A minibinder against a Tardiphaga phasin

The binder in this study covers a helical, largely hydrophobic surface of a phasin protein from an unclassified Tardiphaga. The patch is made of aliphatic and aromatic side chains, with a few charged ones among them, and the 63-residue binder lays its first and third helices across it. The structures described here come from computation, and every gain, loss or tie in binding is likewise an estimate rather than a measurement.

Target sequence, which may be one domain of the protein: MSENNSVPHSVPAIATALRQRAAQAAAVQSELAKKVMEINQHWLERIQKDSTEAWQLLFKFGGTPAVGEKIKLCEQWIEGAMQNAADDASYALDSARALGELEMRFFAPADTAETKPSEDAAESRSA

Starting binder sequence: MESEILEKMRRVIRLMKRYIEDGDPETLKEIKELLVEIRAEAGDDDFSKPFIVIAEALIKELS

This is the structural model for those sequences.
Amino acid sequence: MSENNSVPHSVPAIATALRQRAAQAAAVQSELAKKVMEINQHWLERIQKDSTEAWQLLFKFGGTPAVGEKIKLCEQWIEGAMQNAADDASYALDSARALGELEMRFFAPADTAETKPSEDAAESRSA
Amino acid sequence: MESEILEKMRRVIRLMKRYIEDGDPETLKEIKELLVEIRAEAGDDDFSKPFIVIAEALIKELS
Repeated sequence: MSENNSVPHSVPAIATALRQRAAQAAAVQSELAKKVMEINQHWLERIQKDSTEAWQLLFKFGGTPAVGEKIKLCEQWIEGAMQNAADDASYALDSARALGELEMRFFAPADTAETKPSEDAAESRSA
Repeated sequence: MESEILEKMRRVIRLMKRYIEDGDPETLKEIKELLVEIRAEAGDDDFSKPFIVIAEALIKELS
């Protein structure tokens, strides 16, 4: 932002730009908060799913008379748990990536539009 | 859930299936040893505790 070199009629335009920048920052913060809440809700549901599946296994186990069928139920349960663990790891990585991308938008210099890049300091967007 | 504990649980199940086929006392011994390891490494979470209860009941039925 340059200093006070603005023409008189550009004061309202500058004020509008500052308000839009603040709104963009607030939107990124809102997106970040929403993403964190989604991630927390996901893990709460995951914990509840784990507990439900374990208790359902116990009920099925009590209703299954043959030892071979009981073993098959446990096998299916363990294989499901291993798949859930793989999904958990994938979700954790995706969540970290998504949060990192939102955080970078919040702290990134804007398209900087405005800081008239001098040649040595600038990313040359315009090639 | 820790994947090391899950792998041990999976191995317990595989050994039980083998024991049904061959009746080898060494297979049953390995199952019991793995359950001791799982019990020592697991907490009181909602997954490990039901598994241990179920596995001990299965050992009793297999014995």

At the outset, the binder's first helix runs along the target from I71 to M82, while its third helix meets target residues that include L57, L58, F61, V67 and W77. Each variant makes one change to the parent sequence, meaning the best design so far, and is compared with it. The two chains share some residue numbers, so L58, for example, can belong to either.

The first variant is K17R, in the binder's first helix, where the lysine rests against target I71 and E75 and forms a salt bridge with E75. Predicted binding is about the same, and the lysine stays. Arginine preserves the salt bridge but not the packing, which suggests that either positive side chain can serve here.

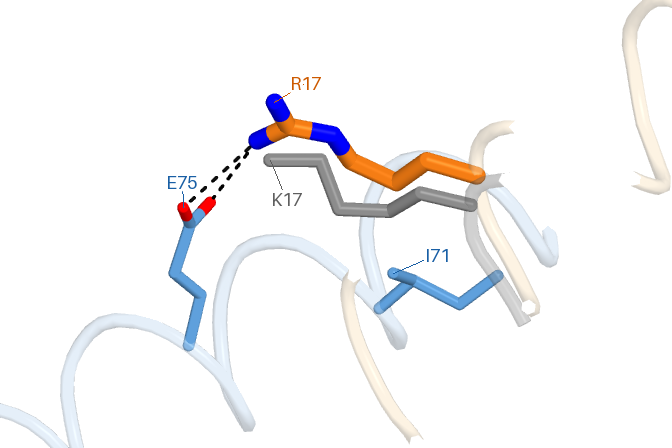
K17R beside target I71 and E75, with the old side chain in gray, the new one in orange and target residues in blue. Throughout, dashed lines are the polar contacts of just the one model drawn; the text goes by what most predictions agree on, which may be fewer bonds.

In the third helix, I54L alters an isoleucine that lies against target L57, L58 and F61. Predicted binding is stronger, and this variant becomes the parent sequence. Leucine keeps those partners and also reaches target C74, while binder I13 shifts from C74 to I71 and binder F47 and F51 give up some packing. Leucine branches farther from the backbone than isoleucine and is more at ease in a helix, so it may fit this hydrophobic spot better without adding bulk.

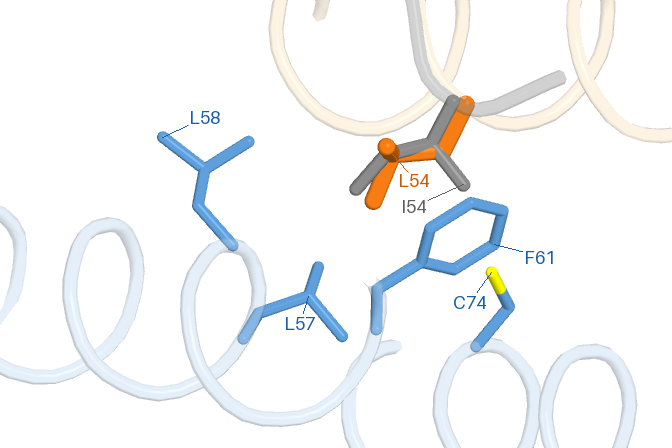
I54L among target L57, L58, F61 and C74.

The opposite exchange, L58I, is made at a binder leucine that touches target F61, K70 and I71. Here predicted binding is weaker, so the leucine is retained. Isoleucine meets the same target residues, and the contacts alone do not explain the loss. A branch next to the backbone may fit the available space less well.

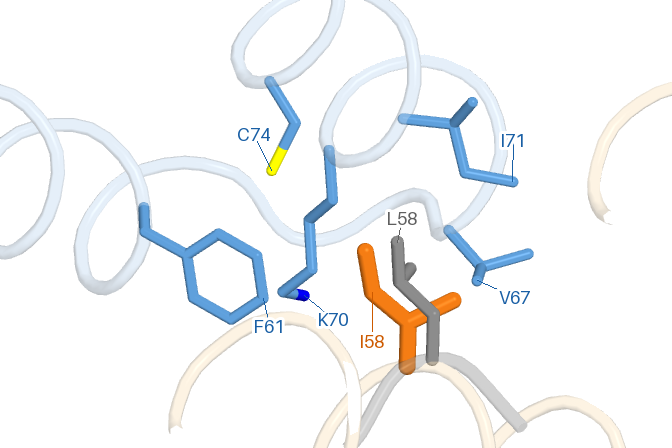
L58I with target F61, V67, K70, I71 and C74.

L54R puts arginine in place of the binder leucine that contacts target L57, L58, F61 and C74. Predicted binding is much weaker, and the change is dropped. The variant cannot be placed on the target with confidence, so its contacts are unknown. A long, charged side chain is plausibly hard to accommodate among these nonpolar neighbors.

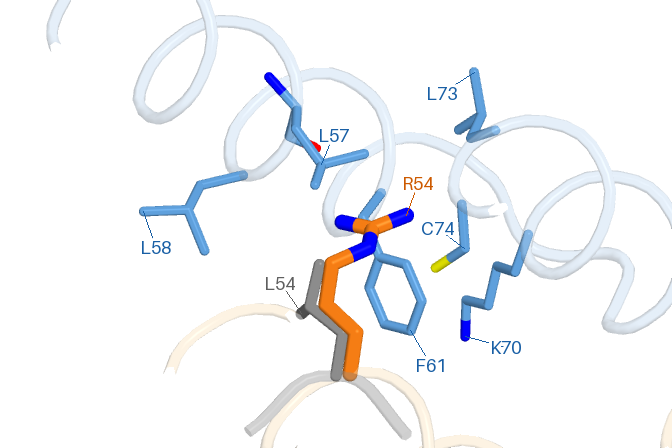
L54R laid onto the earlier design's pose, with target L57, L58, F61, K70, L73 and C74.

M1I changes the binder's first residue, which sits in a loop and has no consistent contact with the target. The variant is weaker in predicted binding and is set aside. Isoleucine makes no lasting contact either. Some packing shifts elsewhere, including the loss of binder A57 against target F61, but nothing clearly links this to the change.

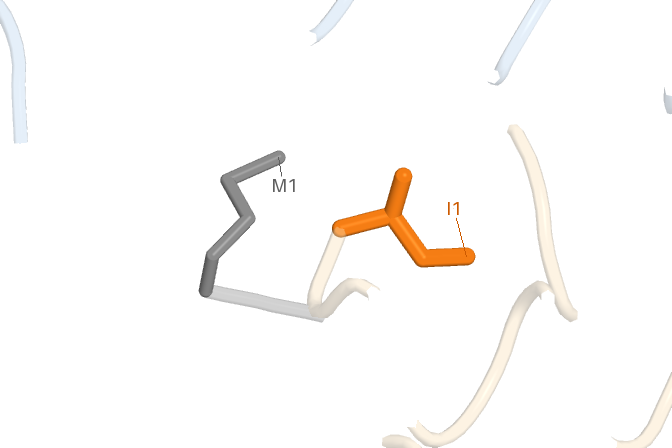
M1I with the old binder laid onto the new pose, and no target residue close enough to be drawn.

With L58F, an aromatic ring replaces the binder leucine that sits against target F61, K70 and I71. Predicted binding becomes much weaker, and the parent sequence stands. No reliable bound arrangement emerges. Phenylalanine is hydrophobic like leucine, so the likely difficulty is the size and rigidity of its ring.

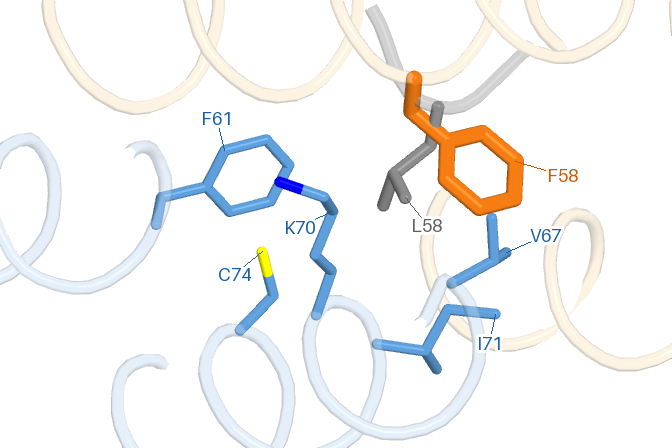
L58F with target F61, V67, K70, I71 and C74.

In the first helix, M9L replaces a methionine that touches target I78. Predicted binding is weaker, and methionine is kept. Leucine still reaches I78, but binder R10 loses its contact with that residue and binder F47 loses target A81, although other contacts appear. The flexible, unbranched methionine may let its neighbors settle more easily.

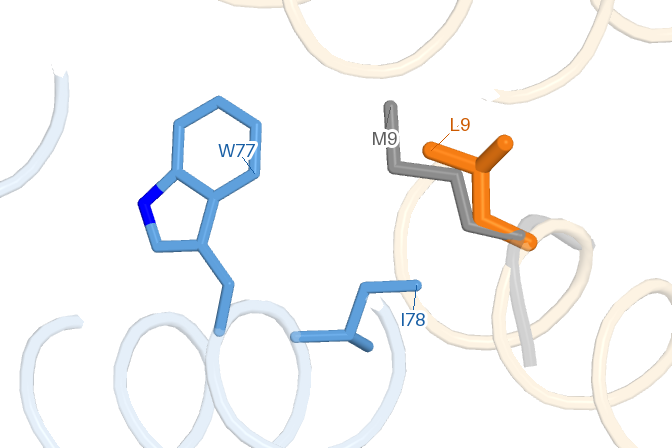
M9L near target W77 and I78.

F51P changes a third-helix phenylalanine that also rests on target I78. The result is much weaker predicted binding, and the variant is discarded. Proline touches target W77 instead, and the nearby binder F47 comes away from both W77 and A81. Proline lacks the amide hydrogen needed for a helical hydrogen bond and offers far less surface than phenylalanine, so backbone distortion and lost packing could both contribute.

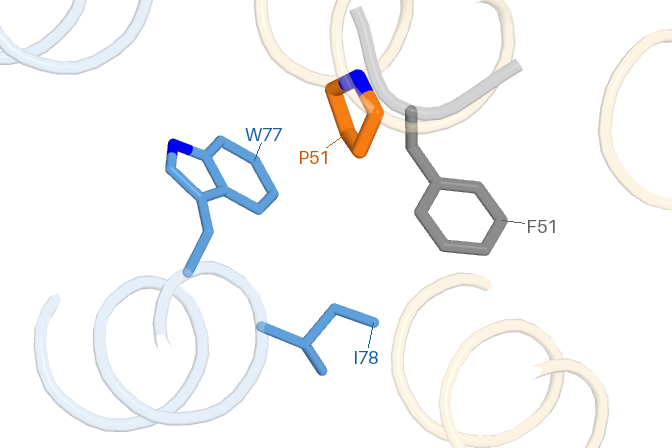
F51P beside target W77 and I78.

L54D introduces a short, acidic side chain where the binder leucine meets target L57, L58, F61 and C74. Predicted binding is essentially unchanged, and leucine remains in the parent sequence. Aspartate retains only the contact with F61. Elsewhere, binder I13, F47 and F51 pick up target C74, D50 and W77, respectively, while binder R10 and L62 lose packing. The tie is surprising for a charge in such nonpolar surroundings, and the contacts do not fully account for it. Perhaps a short side chain lets the interface readjust in a way that arginine does not.

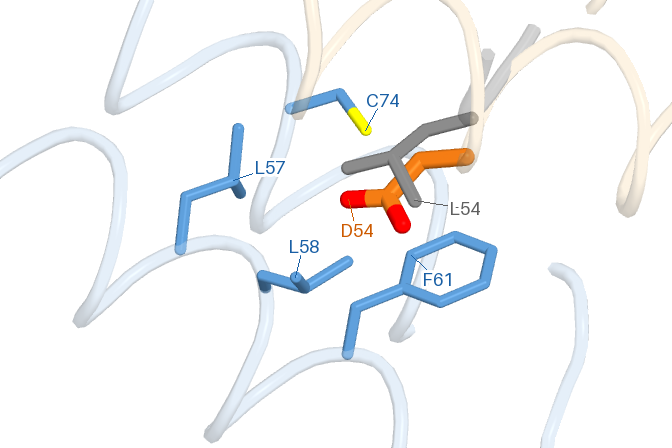
L54D among target L57, L58, F61 and C74.

P50L acts near the start of the binder's third helix, on a proline that in the current parent sequence touches target A54. Predicted binding is stronger, and the change is carried forward alongside I54L. Leucine keeps A54 and extends to target L58 and W77. Its neighbors F47 and F51 regain target I78 and W77, respectively, though some first-helix packing is lost or rearranged. The larger side chain probably covers hydrophobic surface that proline cannot reach, and it may also make the helix more regular.

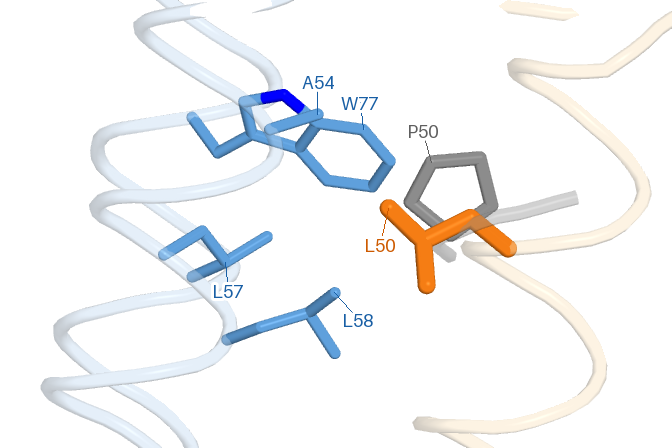
P50L with target A54, L57, L58 and W77.

L54D is now made in this new parent sequence, where binder L54 contacts target L57, F61 and C74. This time predicted binding is weaker, and leucine is kept. Aspartate again touches only F61, but the neighboring third-helix residues gain nothing in return. With L50 present, F51 already reaches target W77, so there may be less to recover by readjustment. The same change can therefore have different effects in two sequences that differ by a single residue.

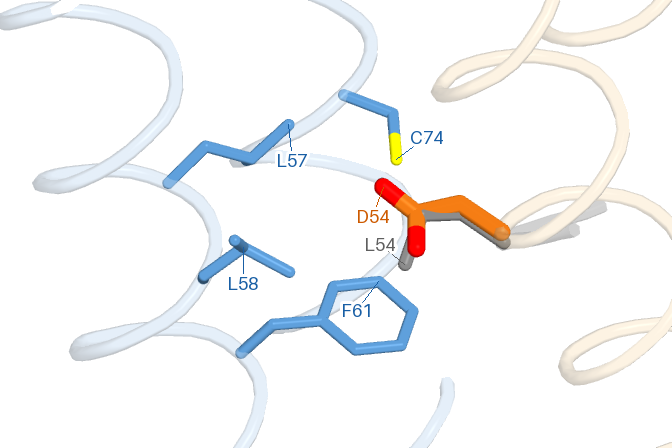
L54D in the binder carrying P50L, with target L57, L58, F61 and C74.

I13T places a smaller, polar residue in the first helix, where isoleucine lies against target C74 and E75. There is no clear difference in predicted binding, and the change is not adopted. Threonine holds the same contacts, and binder K17 gains packing against target I71 and E75. With an acidic residue as one of its partners, this position may not need a fully hydrophobic side chain.

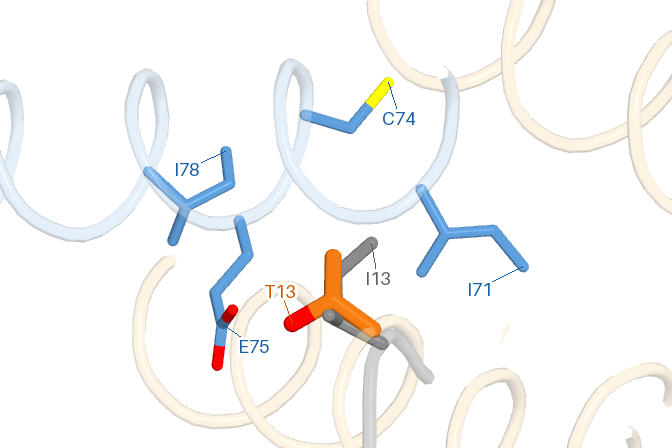
I13T with target I71, C74, E75 and I78.

I13M tries a longer, flexible side chain in place of the same isoleucine, again starting from contacts with target C74 and E75. Predicted binding stays level, so isoleucine remains. Methionine adds target I71 to those contacts, and binder K17 gains the same packing as it does with threonine. The position appears to accept a range of sizes, and touching more of the target does not by itself improve the prediction.

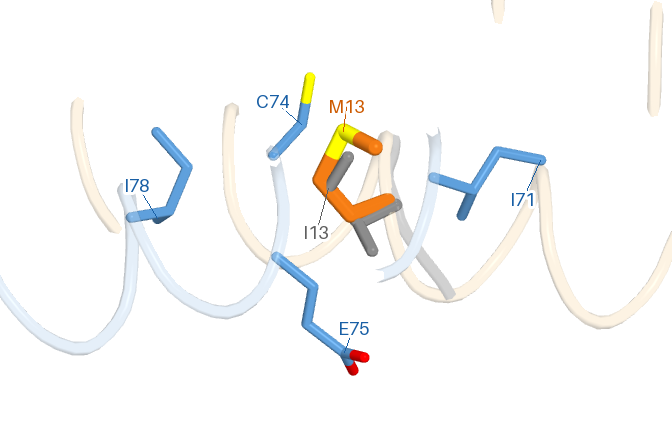
I13M with target I71, C74, E75 and I78.

E7R reverses the charge of a first-helix glutamate that rests against target M82. The variant and the parent sequence are comparable in predicted binding, and glutamate stays. Arginine only grazes M82, while binder K17 again packs more closely. Because methionine is uncharged and position 7 lies at the rim of the interface, the sign of the charge probably matters little.

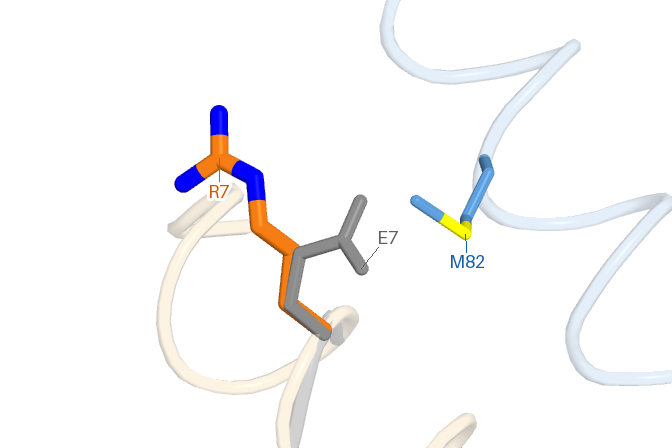
E7R beside target M82.

L58H brings a polar ring to the binder position where leucine contacts target F61, K70 and I71. Predicted binding is much weaker, and the change is rejected. Histidine touches the same residues, but the surroundings loosen: binder M16 loses target I71, binder L54 loses C74, and binder E61 loses V67. Together with the isoleucine and phenylalanine results, this suggests a site with strict demands on shape, where polarity may be an added cost.

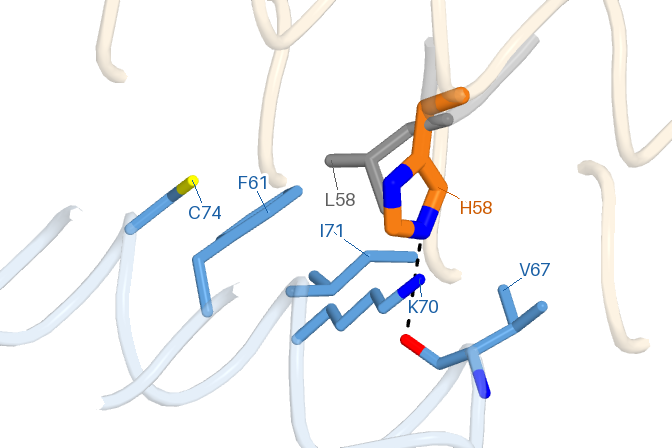
L58H with target F61, V67, K70, I71 and C74.

K17R is made again in the current parent sequence, whose lysine forms a salt bridge with target E75 without packing on I71. Once more, predicted binding is about the same, and lysine is retained. Arginine keeps the bridge and now touches I71. In both backgrounds, the charge pairing persists while the packing varies with little apparent effect.

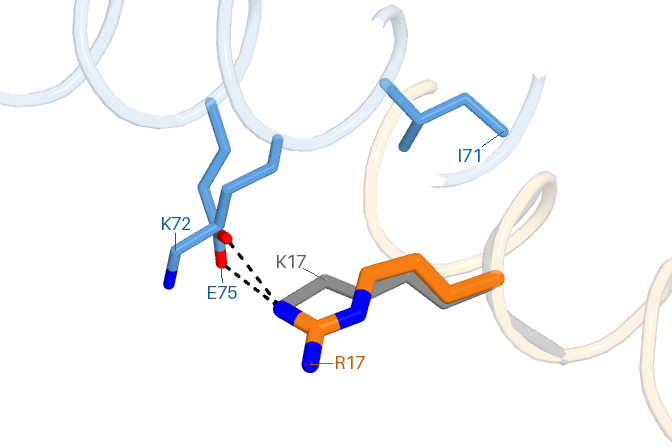
K17R with target I71, K72 and E75.

Near the end of the third helix, L62F enlarges a leucine that touches target V67. Predicted binding shows no real change, and the parent sequence is left as it is. Phenylalanine keeps V67 and also reaches target I71. This outlying position seems to have room for a ring, unlike binder position 58 one turn away, but gains nothing evident from it.

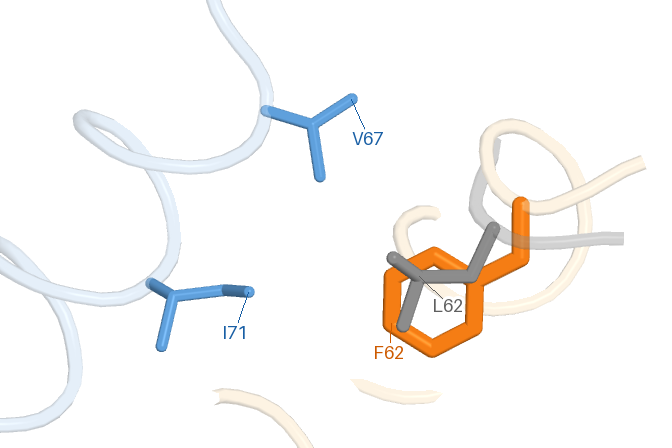
L62F beside target V67 and I71.

The best design overall carries I54L and P50L. Its predicted binding is much stronger than that of the starting binder, and its interface is modeled with confidence.

Final binder sequence: MESEILEKMRRVIRLMKRYIEDGDPETLKEIKELLVEIRAEAGDDDFSKLFIVLAEALIKELS

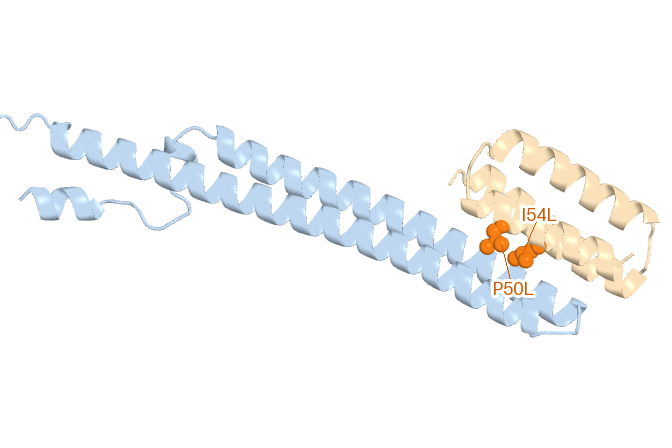
The final complex, with the target in pale blue, the binder in pale orange and the side chains that differ from the start as orange spheres.

For this target, the predictions favor a row of well-fitting hydrophobic side chains along the binder's third helix. Leucine does best among the residues tried at position 50, against target A54, L58 and W77; at position 54, against target L57, F61 and C74; and at position 58, against target F61, K70 and I71. Binder F47 and F51 cover target W77 and I78, and in the first helix methionine is preferred to leucine at position 9, also against I78. Salt bridges from binder R10 to target E79, K17 to E75 and E61 to K70 border this packing. Only position 17 among these is varied, and it accepts lysine or arginine. Binder positions 7, 13 and 62 tolerate the changes tried without benefit.

The predictions argue against proline at binder position 51 and against isoleucine or, especially, a phenylalanine or histidine ring at position 58. They also disfavor charge at position 54, where arginine is very costly and aspartate is costly once L50 is present. M1I is unfavorable too, for reasons the contacts do not reveal.